# Reading a minibinder interface on a JAB domain-containing protein

The target is a JAB domain-containing protein, or possibly one domain of it: MFFKNKKFERKVLLDKSVLDSIVTFCKMKHPNEGILILKGKSKNGQIKIDGLAIPPFNFTGPTFAGFPHSFLPFDNSYIGVVHSHPSGSAEPSVTDLNNFFGLVSLIIQSPYDDDSIFAWDSSGNTIPLSINDENETEKN

The starting design is a minibinder of 89 residues: QAALNAKEKKELRKELFKRLRKALKANNVPVTEKQYEKYGDLLWRGIMLFIPIYNFYVKQKGIPPEPFTEKDLDAFVREGVKKIKELLQ

A model of the two together, with the target as the first chain:
Amino acid sequence: MFFKNKKFERKVLLDKSVLDSIVTFCKMKHPNEGILILKGKSKNGQIKIDGLAIPPFNFTGPTFAGFPHSFLPFDNSYIGVVHSHPSGSAEPSVTDLNNFFGLVSLIIQSPYDDDSIFAWDSSGNTIPLSINDENETEKN
Amino acid sequence: QAALNAKEKKELRKELFKRLRKALKANNVPVTEKQYEKYGDLLWRGIMLFIPIYNFYVKQKGIPPEPFTEKDLDAFVREGVKKIKELLQ
């Protein structure tokens, strides 16, 4: 269900590690479109994105009945999607808005860098997007 | 055609909740009203997530999209009941 808060407080804070993963994934998919599920939480109008999930792509046939049921998300941490525009601007189409899921949609365009990613609400309005570099990836 | 407008989403959500309640009763899965609403919302969010993923998938494969049907809704309800039973164990 879509979350409504005070509009002047809405911000998206995207962890740098998540942005780096989005960039890497979209570069690997290029020139094809990529899609990822955003994980995070919302508090007092601030949307914090701190994880990703890879959508299932091994559908058994052309219908919704063919999806792998193990990916049915009984999980409130799935708060939006990100998808790429390999040859167009990072603006949502009418179809994108009609298929809007969650609290936020991120769109990233080629060349897939920090300046090529934008956040949108379900009405097609931008949401201020900031990169959180304080929470480094624990890869050491 | 796979996109849903706001009216279609409202109608689909109502039908989902109706079918979920019926399926939970038929499978003798005891839930409170609060659990029913929580699990219904989780199932609804799952459907709203998988529709755009499906549309993306068929686009990438060059396959014409098929409309979301009552059979698809029933399949999601069956999976939802299965997940709810697992969570309640």
């Amino acid at each position: 269900m879509f979350f409504k808060n005070k509009k002047f407080e809405r911000k998206v804070l995207l962890d740098k590690s998540v942005l780096d993963s989005i960039v890497t994934f979209c570069k690997m998919k290029h020139p094809n479109e990529g899609i990822l599920i955003l994980k995070g939480k919302s508090k007092n109008g601030q949307i914090k994105i701190d994880g990703l999930a890879i959508p299932p792509f091994n559908f058994t046939g052309p219908t919704f009945a063919g999806f792998p049921h193990s990916f049915l998300p009984f999980d409130n941490s799935y708060i939006g999607v990100v998808h790429s525009h390999p040859s167009g601007s990072a603006e949502p189409s009418v179809t994108d808005l009609n298929n809007f899921f969650g609290l936020v949609s991120l769109i990233i365009q080629s060349p897939y860098d920090d300046d090529s990613i934008f956040a949108w609400d379900s009405s097609g309005n931008t949401i201020p997007l900031s990169i959180n570099d304080e929470n480094e990836t624990e890869k050491n | 055609q796979a996109a849903l407008n706001a009216k279609e989403k409202k109608e689909l959500r109502k039908e989902l909740f109706k079918r979920l309640r019926k399926a939970l009763k038929a499978n003798n899965v005891p839930v409170t009203e609060k659990q029913y609403e929580k699990y219904g919302d989780l199932l609804w969010r799952g459907i709203m997530l998988f529709i755009p993923i499906y549309n993306f998938y068929v686009k990438q494969k060059g396959i014409p999209p098929e409309p979301f049907t009552e059979k698809d809704l029933d399949a999601f309800v069956r999976e939802g009941v299965k997940k709810i039973k697992e969570l309640l164990q």

The site centers on a stretch of target loop rich in hydrophobic residues, including Phe64, Phe67, Phe71, Leu72 and Phe74. Nearby lie the target's Ile37, Tyr78, Asn99 and Phe101, and the acidic Glu33. The binder lays helix 2 across this surface, with further contacts from helix 3 and the loop joining them.

All structures and effects on binding here are a model's predictions, presumably sensible, but none is measured. Each mutant is compared with the parent sequence, the best design up to that point. Mutations are always in the binder.

## 1. A75Q

Q: What does A75Q do in helix 3?

A: The calculation has no real preference, and the parent sequence stays. Ala75 has no steady target contact, whereas glutamine reaches the target's His69. The binder's Lys83 also gains a hydrogen bond to the backbone of target Leu72. Added contacts evidently need not improve a design.

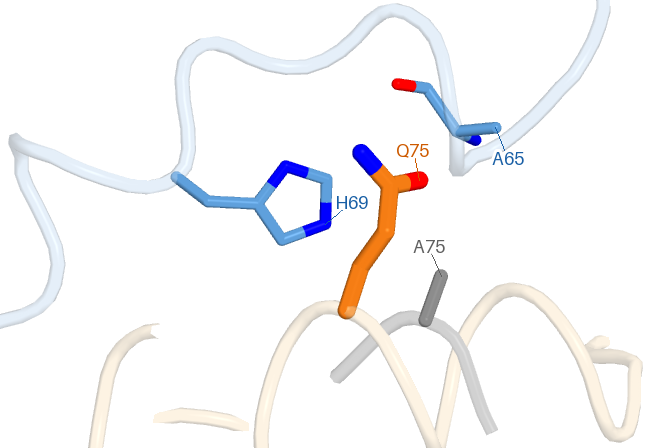
A75Q beside target Ala65 and His69, with the old side chain gray, the new one orange and target residues blue. Throughout, dashed lines are the polar contacts of just the one model drawn; the discussion ignores those that don't recur across predictions.

## 2. K83A

Q: How does K83A, also in helix 3, fare?

A: It is disfavored by the calculation and dropped. Lys83 lies against target Leu72 and Phe74, while alanine reaches only Phe74. The binder's Phe50 also loses Leu72, and its Tyr54 loses a hydrogen bond to the target's Pro62 backbone. Lysine's long hydrocarbon stem probably helps cover this hydrophobic loop.

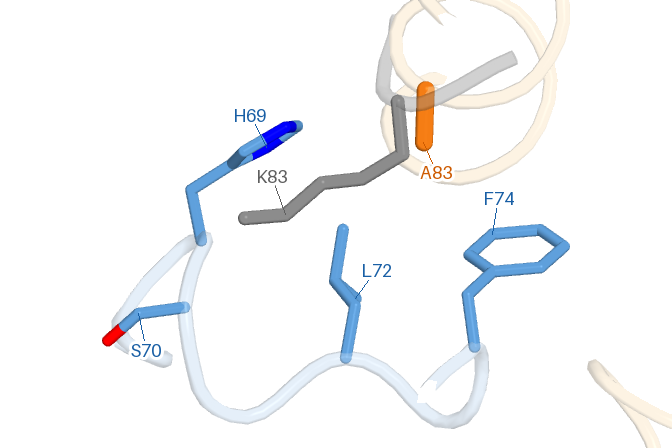
K83A with target His69, Ser70, Leu72 and Phe74.

## 3. N55Q

Q: What happens when N55Q lengthens an amide side chain in helix 2?

A: The mutant comes out about even and is not kept. Asn55 hydrogen-bonds to target Asn99, which glutamine only grazes. Meanwhile, the binder's Tyr57 gains a hydrogen bond to the backbone of target Gly61. Either the new bond compensates or the exposed original is worth little.

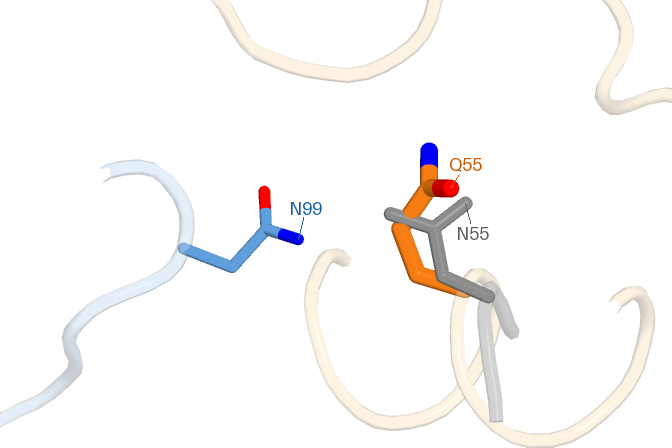
N55Q next to target Asn99.

## 4. F68S

Q: What follows from F68S, in the loop between helices 2 and 3?

A: The calculation disfavors it, so Phe68 stays. Both side chains touch target Phe64, but a small polar serine offers far less surface than an aromatic ring, which may explain the result. Despite some new contacts elsewhere, the binder's Asn55 loses its bond to target Asn99, and its Lys83 leaves target Leu72.

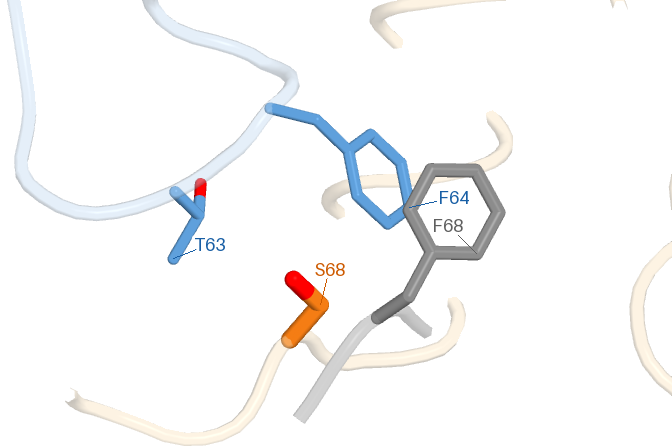
F68S with target Thr63 and Phe64.

## 5. K59Y and F68W

Q: How do K59Y in helix 2 and F68W in the following loop work together?

A: The pair is strongly disfavored and discarded. Lys59 forms a salt bridge with target Glu33, while tyrosine finds no steady partner. Trp68 still meets target Phe64, but the binder's Tyr54 loses that ring, and its Phe50 loses target Phe71 and Leu72. The missing charge, crowding by tryptophan, or both could be responsible.

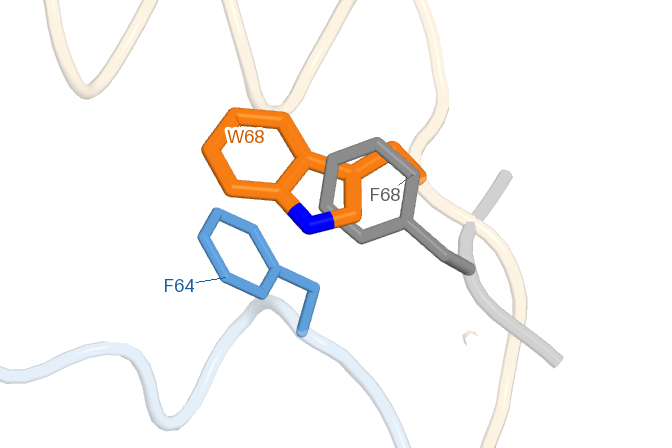
F68W beside target Phe64.

## 6. L87I

Q: What does L87I change near the end of helix 3?

A: Very little, by the calculation, and leucine stays. Both isomers rest against target Phe74, so this contact seems indifferent to where the side chain branches. A new hydrogen bond from the binder's Arg45 to target Asn76 brings no clear benefit.

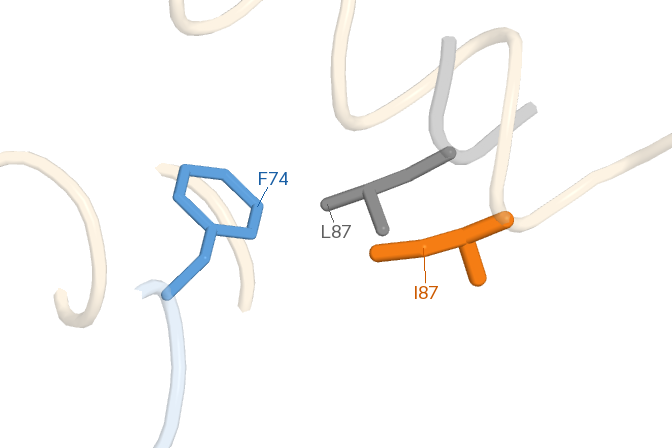
L87I beside target Phe74.

## 7. Y39F and F50L

Q: What comes of combining Y39F and F50L in helix 2?

A: This mutant is neither favored nor disfavored, and the parent sequence continues. Phe39 meets target Phe74 just as tyrosine does. Leu50 keeps the larger ring's partners, target Phe67, Phe71, Leu72 and Pro73. Unless the two effects cancel, neither the hydroxyl at 39 nor the ring at 50 is essential.

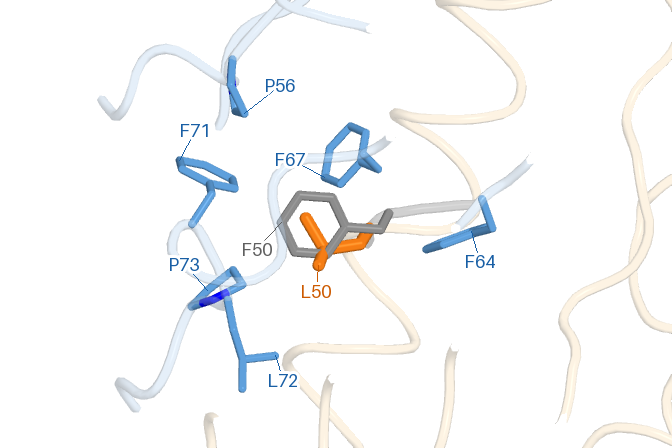
F50L among target Phe64, Phe67, Phe71, Leu72 and Pro73.

## 8. Y39D

Q: And Y39D, which puts an acid in helix 2?

A: The calculation is again indifferent, and Tyr39 remains. Aspartate still touches target Phe74, although it is a poor chemical match for a hydrophobic ring. Such tolerance suggests that position 39 sits at the rim and contributes little.

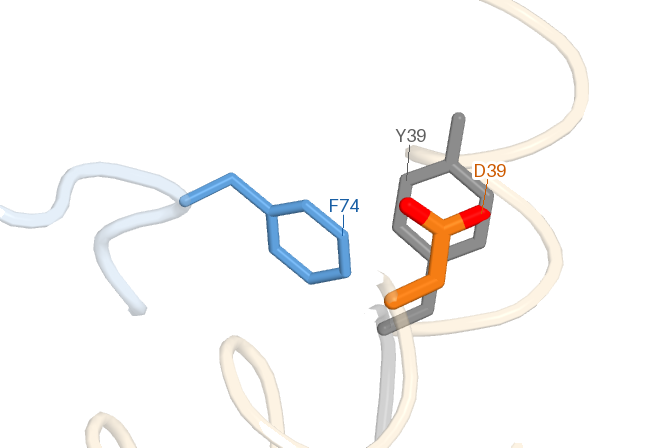
Y39D next to target Phe74.

## 9. L49W and K59N

Q: How does helix 2 respond to L49W with K59N?

A: The calculation strongly disfavors this mutant, and it is set aside. Leu49 nestles among target Ile37, Tyr78 and Phe101. Tryptophan gives up Ile37 and spreads toward Ile79, Gly80, Val81 and Gly102, while the binder's Phe50 and Lys83 lose target Leu72. The bulky ring may displace the helix, but Asn59 also forfeits the salt bridge to target Glu33, so the blame cannot be assigned.

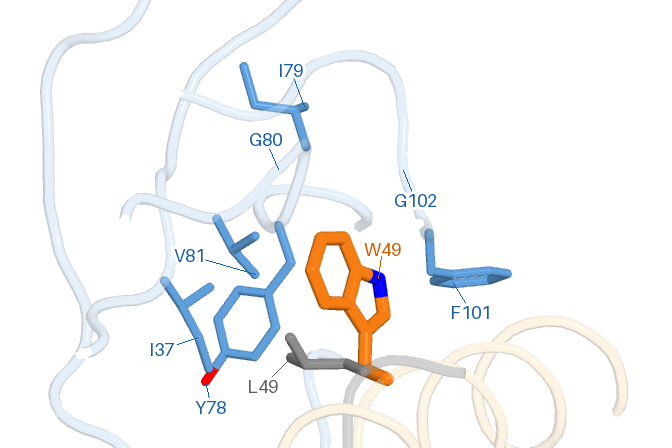
L49W with target Ile37, Tyr78, Ile79, Val81 and Phe101.

## 10. G46S

Q: What is the effect of G46S, partway along helix 2?

A: It is favored by the calculation and becomes the parent sequence. Gly46 only brushes target Leu72 and Pro73; serine is similarly light in its touch, adding Phe74. The binder's Phe50 even loses target Leu72. The contacts do not explain the gain, though replacing flexible glycine may steady the helix.

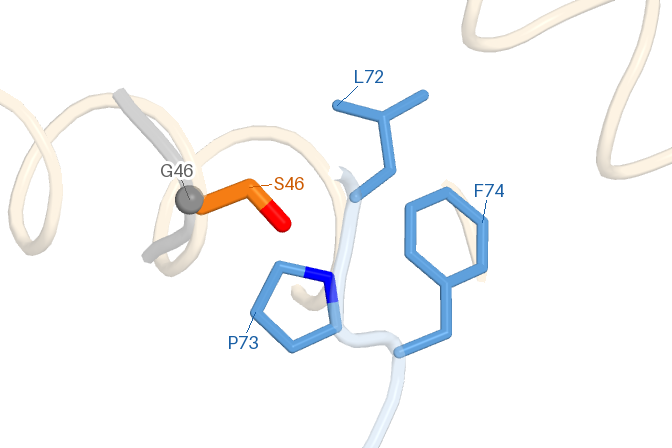
G46S near target Leu72, Pro73 and Phe74.

## 11. F50A

Q: What happens when F50A trims a helix 2 side chain to a methyl group?

A: The calculation favors it, and Ala50 is carried forward with Ser46. Phe50 contacts target Phe67 and Phe71, whereas alanine meets Phe64 and Phe67. Its binder neighbors gain partners: Ser46 reaches target Leu72, Ile51 reaches Phe64, and Ile53 reaches Phe71. Removing the ring plausibly lets the helix settle against the loop, room that the earlier leucine may not have provided.

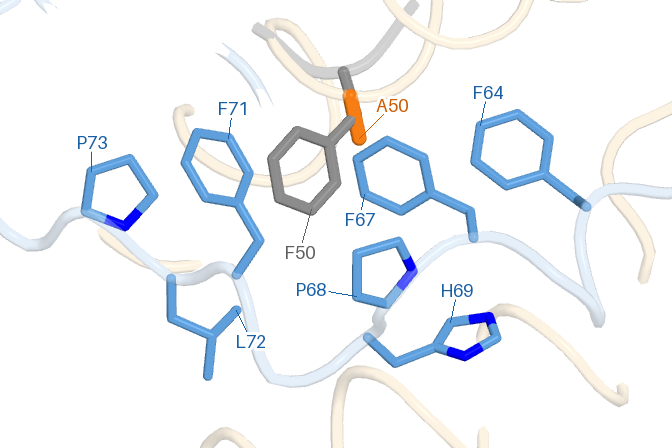
F50A among target Phe64, Phe67, Phe71, Leu72 and Pro73.

## 12. A50F and K83R

Q: What if A50F in helix 2 is paired with K83R in helix 3?

A: Together they are heavily disfavored, and neither is kept. Phe50 has alanine's partners, target Phe64 and Phe67. Arg83 likewise preserves the contacts lysine makes in this parent sequence, with target Leu72 and Phe74, including a hydrogen bond to the Leu72 backbone. However, the binder's Ser46 loses target Leu72, and its Leu49 and Ile53 lose Phe71. This fits renewed crowding at position 50, although arginine's share is unknown.

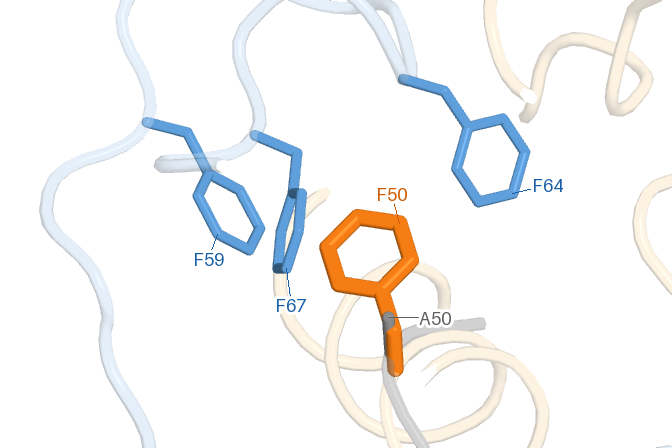
A50F with target Phe59, Phe64 and Phe67.

## 13. Y54F

Q: What does removing a hydroxyl from helix 2 with Y54F do?

A: The calculation sees little difference, so tyrosine stays. Tyr54 hydrogen-bonds to the backbone of target Pro62 and lies along Pro62, Thr63 and Phe64. Phenylalanine loses the bond but keeps those neighbors and adds Phe59, while the binder's Glu66 forms a backbone bond to Pro62. The ring appears to matter more than its hydroxyl.

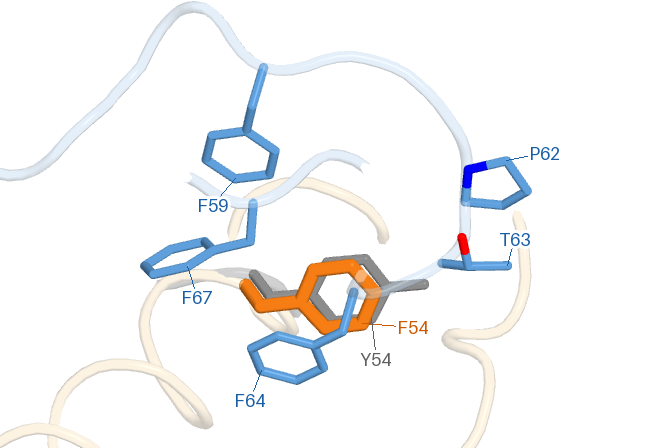
Y54F with target Phe59, Pro62, Thr63 and Phe64.

## 14. K83A

Q: How does K83A fare in the parent sequence that carries Ser46 and Ala50?

A: Here it is strongly disfavored, and lysine is retained. Alanine still touches target Phe74 but loses both the side-by-side contact with Leu72 and the hydrogen bond to its backbone. The binder's Leu43 also leaves Phe74. The same mutation has now lost in two backgrounds, suggesting that lysine's reach helps hold this loop.

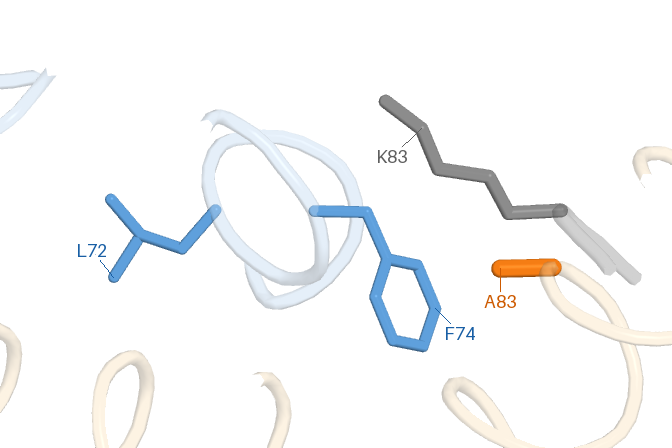
K83A beside target Leu72 and Phe74.

## 15. L49R and D72N

Q: What results from L49R in helix 2 plus D72N in helix 3?

A: The calculation disfavors the pair by a wide margin, and the parent sequence stands. Leu49 here contacts target Ile37, Phe71 and Phe101; arginine keeps Phe101 but trades the others for Pro73 and Tyr78. Asn72 still meets target Phe64 but lacks aspartate's hydrogen bonds to His69 and the Ala65 backbone. The binder's Arg45 also loses its bond to the target's Tyr78 backbone. A charge in a hydrophobic pocket is a likely cost, but neither mutation is tested alone.

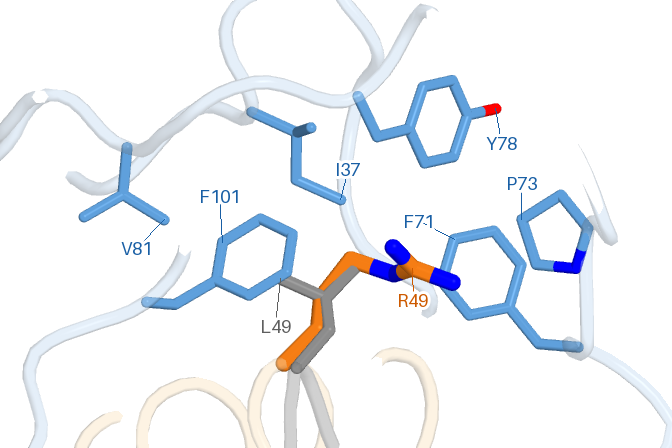
L49R among target Ile37, Phe71, Pro73, Tyr78 and Phe101.

## 16. L42Q and P52V

Q: What do L42Q and P52V do in helix 2?

A: This mutant is favored by the calculation, and both mutations join the parent sequence. Gln42 keeps leucine's contact with target Phe74 and adds hydrogen bonds to Asn76 and the Asp75 backbone, which the binder's Arg45 now also binds. Pro52 touches only target Asn99, whereas valine also reaches Val81, Phe100 and Phe101 and restores a backbone NH to the helix. Both changes make chemical sense, but their contributions cannot be separated.

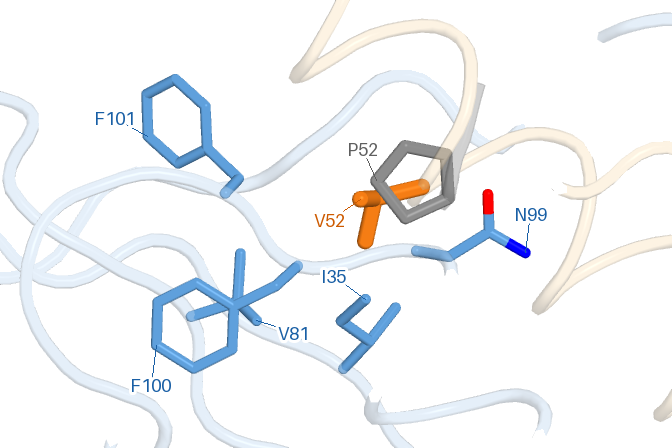
P52V with target Val81, Asn99, Phe100 and Phe101.

## 17. A2H

Q: What about A2H, in the binder's N-terminal loop?

A: The calculation rates it about equal, and Ala2 stays. Neither side chain makes a steady target contact, which probably explains the indifference.

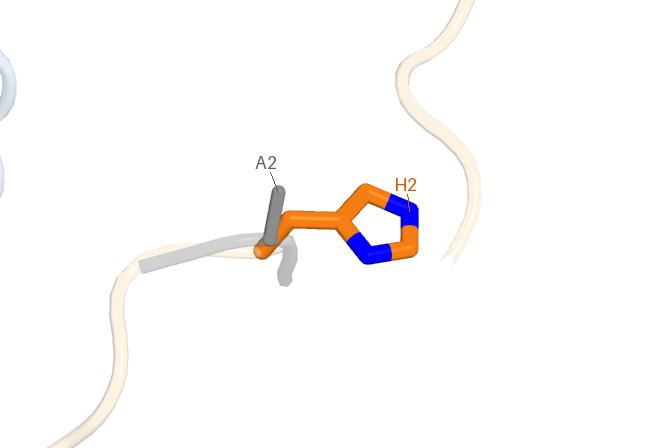
A2H, with no target residue close enough to be drawn.

## What the target wants from a binder

The best design is the mutant from trial 16, carrying L42Q, G46S, F50A and P52V. The calculation favors it strongly over the starting design and predicts its interface with confidence.

Its sequence is: QAALNAKEKKELRKELFKRLRKALKANNVPVTEKQYEKYGDQLWRSIMLAIVIYNFYVKQKGIPPEPFTEKDLDAFVREGVKKIKELLQ

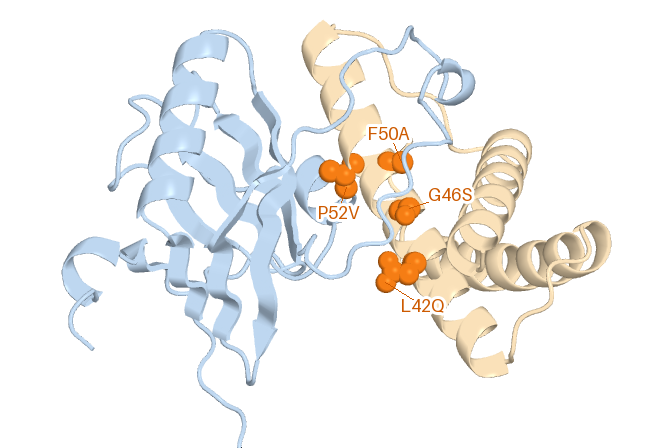
The final complex, with the target pale blue, the binder pale orange and the side chains that differ from the start shown as orange spheres.

The predictions favor a helix 2 that fits closely against the target's aromatic loop, with small side chains at binder positions 46 and 50, namely serine and alanine. Around them, the preferred design places Leu49 in the pocket by target Ile37 and Phe101, Val52 by target Val81 and Phe100, and an aromatic ring at 54 against target Pro62 and Phe64. Outside this helix, the predictions favor Phe68 beside target Phe64 and the long Lys83 across target Leu72 and Phe74.

At the polar edges, the favored design has Gln42 and Arg45 bonding to the target around Asp75, and Lys59 paired with target Glu33. The evidence for Gln42, Leu49, Val52 and Lys59 comes only from double mutants, and Arg45 is never varied. Binder positions 2, 39, 55, 75 and 87 tolerate the replacements tried.

The predictions argue against shortening Lys83, putting serine at 68 or restoring the ring at 50. Less certainly, they warn against tryptophan at 49 or 68, arginine at 49, and removing the charge at 59 or 72.